Design review: a nanobody against an Algoriphagus nucleotidyltransferase substrate binding protein

Target, from an unclassified Algoriphagus (possibly one domain of the protein): MKTLAKNPAQAHVEFSNSLEELVDYSRRAKSSEFSEAHSRQLLICFEKTHELALDLLTSYFKQLGKGPYSGSRDLTVEAFHADLIDDGKAWLDIVIDRIQYSPVYEIDTQEKFLVNIHKRYIRLLQRFEETMSKKLNE

Starting nanobody (VHH): QVQLQESGGGLVQAGGSLRLSCAASGSGVSLDFVTWYRQAPGKQREWVATMFGESYKIYASSVEGRFTLSRDNAKNTVYLQMNSLKPEDTAVYYCNLSQDFDDYWGQGTQVTVSS

Computed backbone of the complex, before any changes:
């Protein structure tokens, strides 16, 4: 078990920066330059951003004397119970989608995940960023 | 409020074509994120195609090459051109507009493909 990691404030900055990059990728999806190669980069950026969200949660819980948790599912459930995320079902759908589509490059499964990132998951991550910003300033 | 109205469904023989329309009305309509779904009786709703903005279009593999998305901004309408229709395409087709963190749904239009 790691005894030291970045503190929650550092984890929040890294998560927030990756989230801004992800939002920029999503905006570019409306341009004629967006392609299959760009959609792969969007998926990579999303996975990085979600991992940074999980790192932030882990660091936050460790500061409270909680954890470690044995996977992203259990960590997500604890975040919901602690009111750090407001849609536990949708957050668990992220975990499921990443397992089912990784390392998948089949167009149909990847495209469904891509649609869900744009339609649902970016908003969840933006709300989480706001929640953690408030929590870290208490 | 945004409202959606699908039209253009009907009965067609296998190998035939139909063009579905999804007309949006209301203030502040943006067609930047429109998705078509379909649902056959007793089945779960199935993703068909999504249009992001004017040019980025993605399709389910079961319809790719046969179905084409387009839009007419002056009419606030998205179209689904369905060619080489198969009996397996028989379903109620729904359009969905995602805007400002809300989803808007039409009532659906029936497509029936006879063999």
């Amino acid at each position: 078990m790691k005894t030291l990691a970045k503190n929650p404030a550092q984890a929040h900055v890294e998560f927030s920066n990756s989230l801004e990059e992800l939002v920029d990728y999503s905006r570019r999806a409306k341009s004629s330059e967006f392609s299959e190669a760009h959609s792969r980069q969007l998926l990579i950026c999303f996975e990085k951003t979600h991992e940074l969200a999980l790192d932030l949660l882990t660091s936050y819980f460790k500061q409270l004397g909680k954890g470690p948790y044995s996977g992203s599912r259990d960590l997500t459930v604890e975040a919901f119970h602690a009111d750090l995320i407001d849609d536990g079902k949708a957050w668990l759908d992220i975990v499921i989608d990443r397992i089912q589509y990784s390392p998948v490059y089949e167009i149909d499964t990847q495209e469904k995940f891509l649609v869900n990132i744009h339609k649902r998951y970016i908003r969840l991550l933006q709300r989480f960023e706001e929640t953690m910003s408030k929590k870290l300033n208490e | 409020q945004v409202q959606l109205q699908e039209s253009g469904g009907g009965l067609v023989q296998a190998g035939g074509s139909l063009r579905l329309s999804c007309a949006a009305s209301g203030s502040g309509v943006s067609l930047d994120f429109v998705t078509w779904y379909r649902q056959a009786p007793g089945k779960q709703r199935e993703w068909v195609a999504t249009m992001f903005g004017e040019s980025y279009k993605i399709y389910a593999s079961s319809v790719e090459g046969r179905f084409t998305l387009s839009r007419d901004n002056a009419k606030n309408t998205v179209y689904l051109q369905m060619n080489s229709l198969k009996p397996e395409d028989t379903a109620v087709y729904y359009c969905n507009l995602s805007q400002d963190f809300d989803d808007y749904w039409g009532q659906g239009t029936q497509v029936t493909v006879s063999s």

The site spanned two stretches of the target. One ran from Ala29 through a loop containing Phe34 to Ser39. The other, largely helical, ran from Ile107 to Gln126 and mixed hydrophobic Leu114, Val115 and Ile122 with Glu111, Lys112, His118, Lys119 and Arg123. Residues were numbered sequentially along each chain, without an antibody scheme. All structures and binding outcomes here came from computation, not measurement.

Round 1. The starting design, as the first lead, received p.Phe101Ile/p.Asp102Gly in CDR3, and predicted affinity fell sharply. Binder Phe101 had rested against target Arg123 and made a backbone hydrogen bond to it, while Asp102 only grazed that arginine. The variant could not be placed reliably. Losing the ring or loosening the loop with glycine may have been responsible.

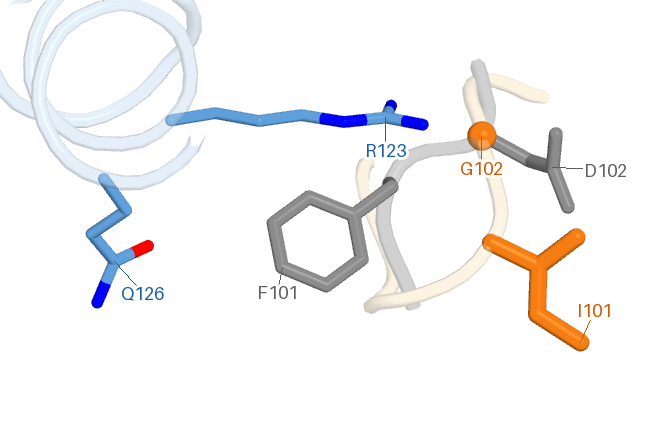
The p.Phe101Ile/p.Asp102Gly variant is laid onto the earlier pose, with old side chains gray, new ones orange, and target Arg123 and Gln126 blue. Here and below, any dashes link polar atoms that lie close in one sampled model; the text counts only contacts that most of the models share.

Round 2. The CDR1 substitution p.Phe33Leu raised predicted affinity and gave a new lead. Phenylalanine had contacted target Val115, His118 and Lys119; leucine kept the histidine and lysine. Binder Tyr56 also gained packing against target Ser35 and Ser39, with a hydrogen bond to the latter, suggesting that the smaller side chain let CDR2 settle closer.

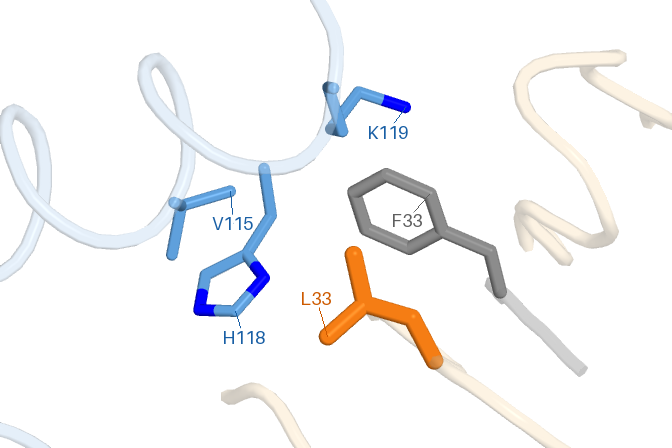
The p.Phe33Leu substitution is shown with target Val115, His118 and Lys119.

Round 3. For p.Glu54Gly/p.Ser98Asn the predicted effect was positive, and both were carried forward. In CDR2, Glu54 had hardly reached target Lys30, whereas Gly54 formed a backbone-to-backbone hydrogen bond with target Ala29, perhaps because glycine allowed a closer approach. In CDR3, Asn98 packed against target Lys119, which serine had only brushed, and Asp102 gained a salt bridge to target Arg123. Neither substitution could be credited alone.

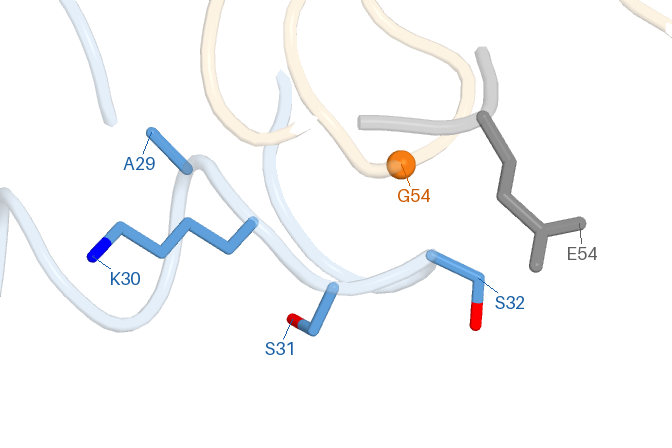
The p.Glu54Gly substitution appears beside target Ala29 to Ser32.

Round 4. With p.Asp32Ala/p.Leu33Phe in CDR1, predicted affinity fell, and the current lead was kept. Ala32 still touched target Lys30 but could not form the aspartate's salt bridge. Phe33 contacted target His118 as well as Lys119, and binder Phe52 shifted from target Ala29 to Phe34. Both the lost charge pair and the restored ring, disfavored in round 2, plausibly contributed.

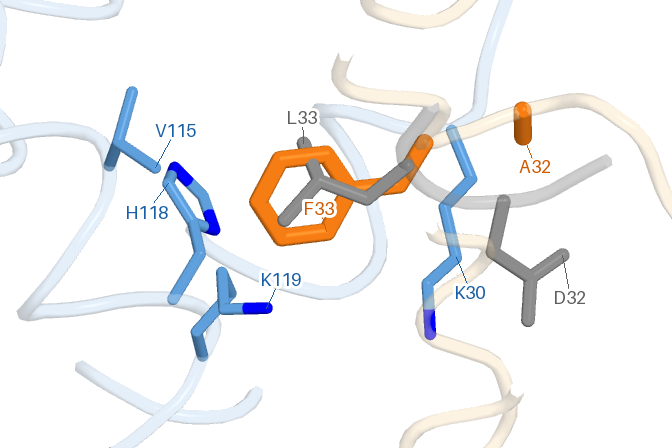
Target Lys30, Val115, His118 and Lys119 are drawn around p.Asp32Ala/p.Leu33Phe.

Round 5. In CDR3, p.Asp102Glu left predicted affinity essentially unchanged and was not adopted. Either acid formed a salt bridge with target Arg123, whose flexible side chain apparently accommodated the extra length.

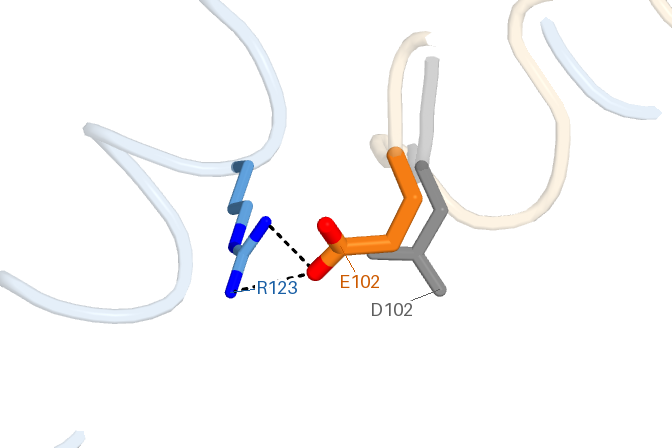
The p.Asp102Glu substitution is shown with target Arg123.

Round 6. The CDR2 pair p.Gly53Asp/p.Gly54Thr had a strongly negative predicted effect and was dropped. In the current lead, both glycines hydrogen-bonded through their backbone to that of target Ala29. No dependable pose emerged for the variant, possibly because side chains crowded this close approach.

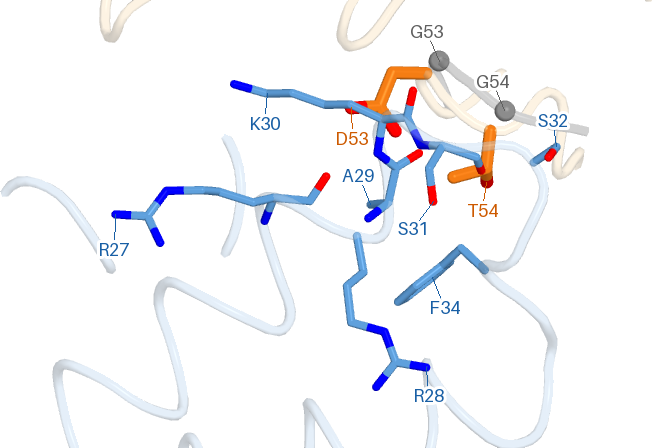
The p.Gly53Asp/p.Gly54Thr variant is overlaid on the earlier pose near target Arg27 to Ser32 and Phe34.

Round 7. After p.Gly53Asp/p.Tyr56Asn, predicted affinity fell steeply, so the current lead stood. Asp53 lost the backbone bond to target Ala29. Binder Tyr56 had lain across target Phe34, Ser35, Glu36 and Ser39; asparagine kept the Phe34 packing and hydrogen-bonded to the target backbone at Ala29, Ser32 and Phe34. Those bonds, and a contact gained between binder Leu33 and target His118, evidently did not offset the losses.

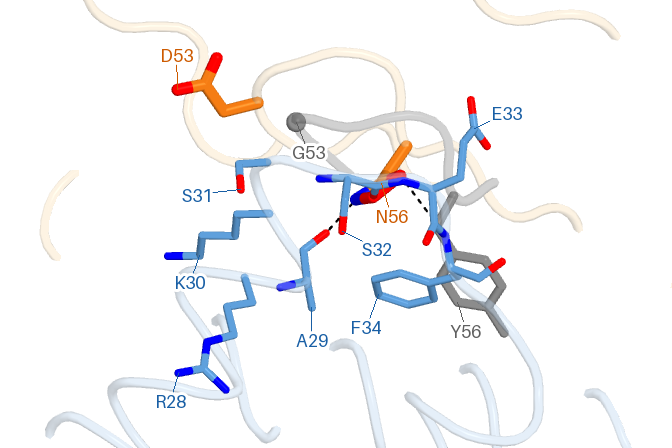
The p.Gly53Asp/p.Tyr56Asn pair appears with target Arg28 to Phe34.

Round 8. On its own, p.Leu33Trp greatly lowered predicted affinity and was discarded. Leucine had sat against target Lys119, and the variant found no convincing placement. Together with round 2, this suggested limited room for bulky rings at binder position 33.

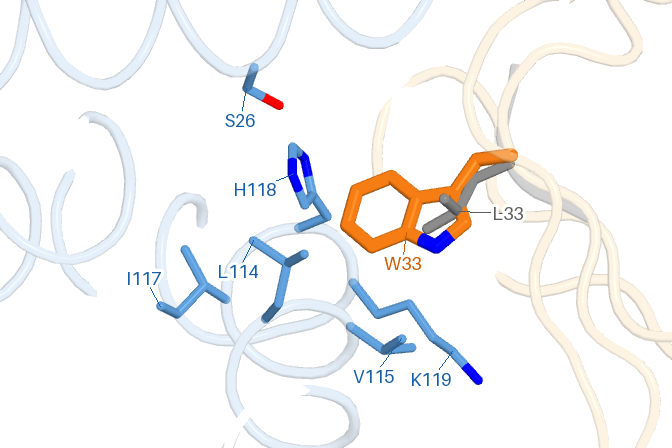
The p.Leu33Trp variant is laid onto the earlier pose near target Leu114, Val115, His118 and Lys119.

Round 9. For p.Ile58Phe/p.Asp100Tyr the predicted effect was strongly negative, and neither was kept. Ile58 in CDR2 had packed against target Glu111, while Asp100 in CDR3 only skimmed target Lys30. Either new ring might have been too large, but without a trustworthy pose the cause stayed open.

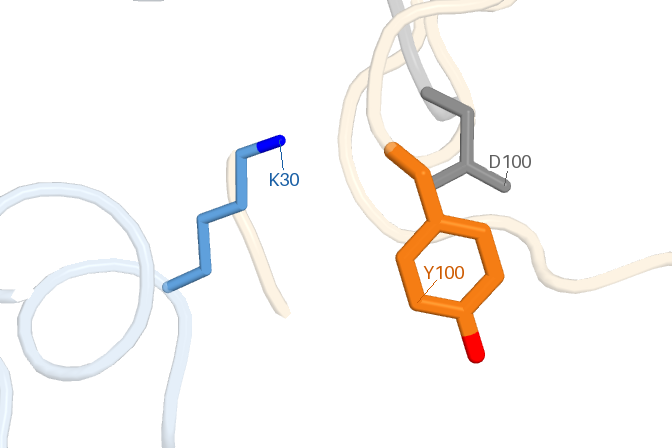
The p.Asp100Tyr substitution is shown with target Lys30.

Round 10. Combining p.Leu33Asp/p.Gly54Glu sent predicted affinity far below that of the current lead, which was retained. Asp33 gave up the packing against target Lys119, and Glu54 made no lasting contact. Both backbone bonds to target Ala29 disappeared, and binder Tyr56 left target Ser35, although binder Phe52 gained target Val115. The acids seemed to remove close contacts without finding charged partners.

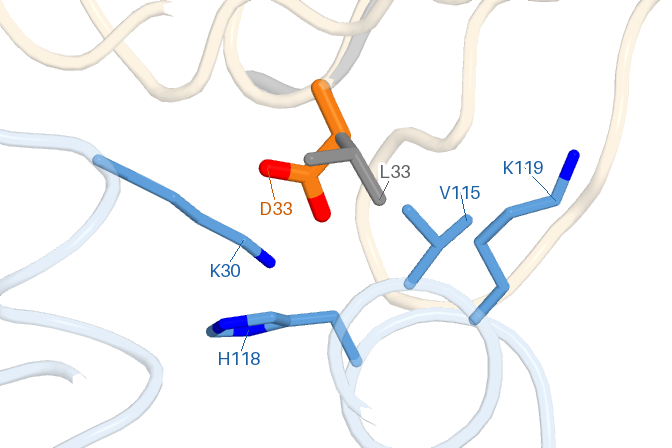
Target Lys30, Val115, His118 and Lys119 are drawn around p.Leu33Asp.

Round 11. With p.Gly53Val/p.Tyr56His, predicted affinity fell sharply, and the pair was set aside. The variant's position on the target was uncertain. Branched valine may have disturbed the backbone bond to target Ala29, and the smaller histidine may have covered less of the surface around target Phe34.

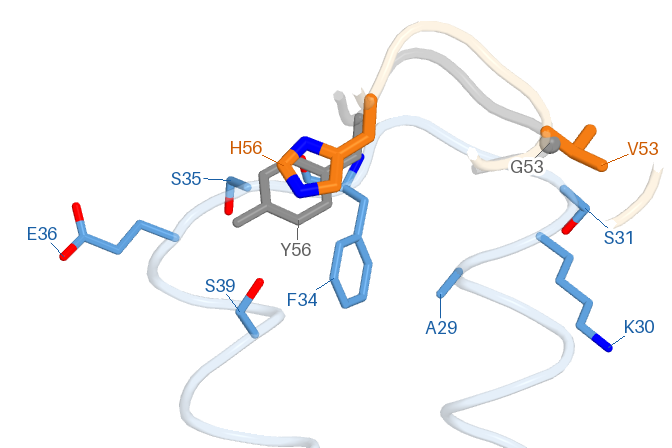
The p.Gly53Val/p.Tyr56His pair is shown with target residues including Ala29, Phe34, Ser35, Glu36 and Ser39.

Round 12. Introducing p.Ser55Gly/p.Phe101Tyr made predicted affinity rise, and this variant became the current lead. Ser55 had lightly touched target Ser31 and Ser32, while glycine held no stable contact. Tyr101 packed against target Ile122 and Arg123 as phenylalanine had, but without the backbone hydrogen bond. Binder Leu33 regained target His118, and binder Asp102 lost its salt bridge. These contacts did not readily explain the gain.

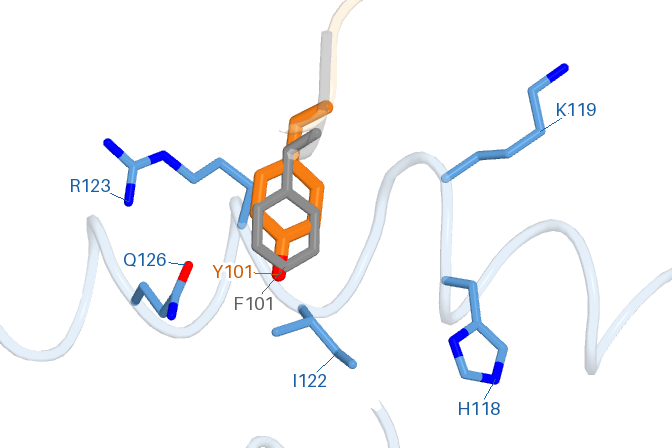
The p.Phe101Tyr substitution appears with target His118, Lys119, Ile122, Arg123 and Gln126.

Round 13. The single substitution p.Ile58Tyr had a negative predicted effect and was not carried forward. Tyrosine kept the contact with target Glu111, reached Leu114 and hydrogen-bonded to Ser39, while binder Gly54 gained a backbone bond to target Lys30. However, binder Phe52 lost target Leu114, and binder Asp32 lost its salt bridge to Lys30. The larger residue may have displaced more valuable interactions than it added.

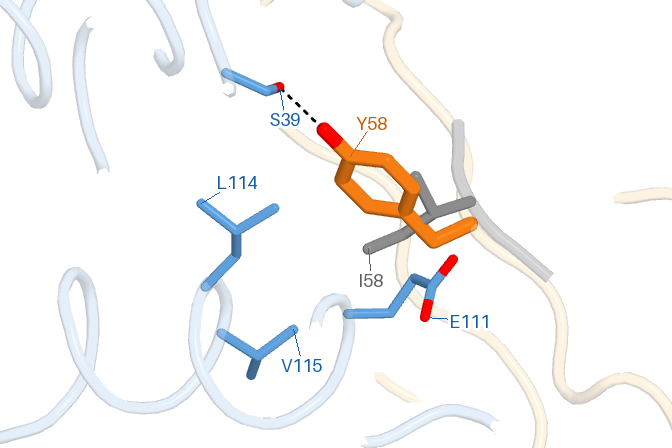
The p.Ile58Tyr substitution is shown among target Ser39, Glu111, Leu114 and Val115.

Round 14. Under p.Phe52Asp/p.Tyr101Asn, predicted affinity dropped heavily, leaving the current lead in place. Binder Phe52 had bridged both target stretches through Ala29, Leu114 and His118, and Tyr101 had covered target Ile122 and Arg123. No reliable complex was obtained; small polar residues presumably could not replace the packing of one or both rings.

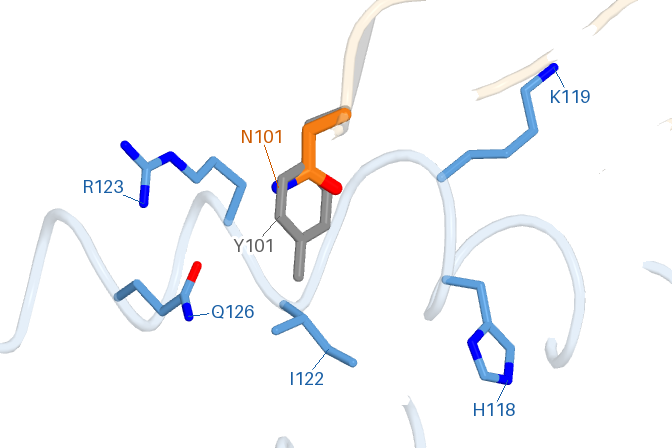
The p.Tyr101Asn substitution is overlaid on the earlier pose near target His118, Lys119, Ile122, Arg123 and Gln126.

Round 15. The pair p.Gly53Asp/p.Gly54Ala lowered predicted affinity and was rejected. Both new residues contacted target Lys30, and Ala54 also met Ser31, but the backbone bond to Ala29 was gone. Binder Asp32 lost its packing and salt bridge with Lys30, and binder Tyr56 lost target Glu36. The fall was smaller than in round 6, perhaps because alanine was easier to fit than threonine, though the lead had also changed.

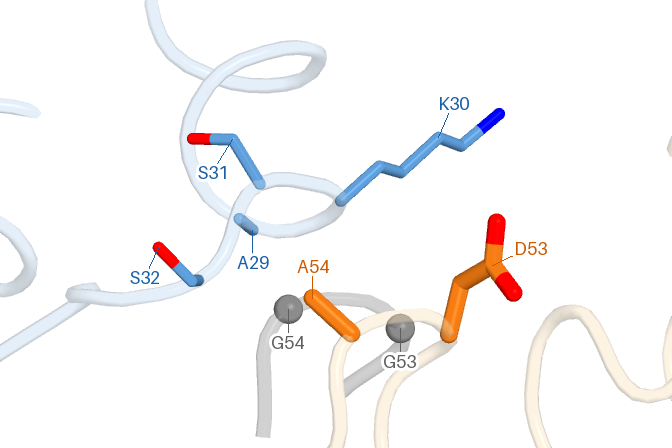
The p.Gly53Asp/p.Gly54Ala pair appears beside target Ala29 to Ser32.

Round 16. For p.Gly54Glu/p.Asn98Ser the predicted effect was negative, and the current lead was kept. Glu54 lost the backbone bond to target Ala29, Ser98 scarcely reached target Lys119, and binder Tyr101 slipped off target Ile122. This reversal of round 3 supported that pair's value, again without separating its members.

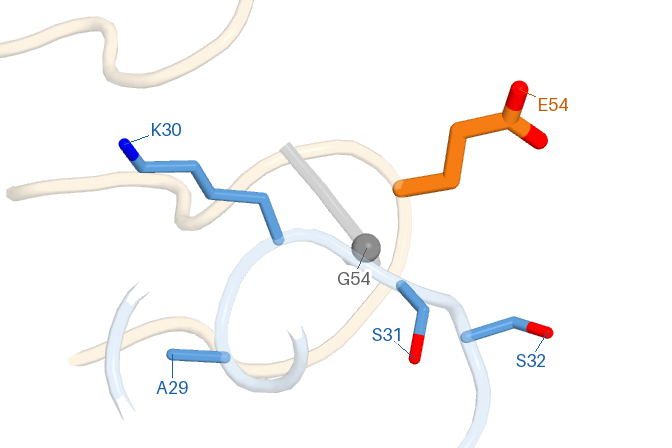
The p.Gly54Glu substitution is shown with target Ala29 to Ser32.

The best design was that of round 12, carrying p.Phe33Leu/p.Glu54Gly/p.Ser55Gly/p.Ser98Asn/p.Phe101Tyr. Its predicted affinity was far above that of the start, and its interface was modelled with confidence.

Final nanobody: QVQLQESGGGLVQAGGSLRLSCAASGSGVSLDLVTWYRQAPGKQREWVATMFGGGYKIYASSVEGRFTLSRDNAKNTVYLQMNSLKPEDTAVYYCNLNQDYDDYWGQGTQVTVSS

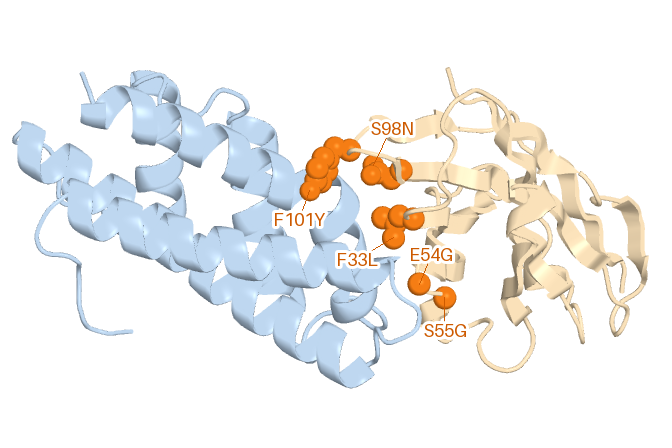
The whole final complex is shown with the target pale blue, the binder pale orange, and side chains that differ from the start as orange spheres.

Around target Ala29 to Ser39, the predictions favored an acid at binder position 32 for target Lys30, glycines at 53 to 55 with the backbone close to target Ala29, and Tyr56 over target Phe34. Along the target's Glu111 to Gln126 stretch, they favored medium-sized aliphatic residues at binder 33 and 58, and aromatic rings at 52 and 101. Of these preferences, only those at 33 and 58 were isolated by single substitutions.

In the best model, target Lys119 was held by hydrogen bonds from binder Tyr37 and Asn96, packing from Leu33 and Asn98, and a salt bridge from Asp103. Binder Trp47, Thr50 and Ser61, never varied, together covered target Asp108, Glu111, Lys112 and Val115. Either acid served at binder 102. The predictions disfavored large rings at 33 or 58, and combinations that put side chains at 53 or 54, an acid at 33, alanine at 32, or smaller residues in place of the aromatics at 52, 56 and 101.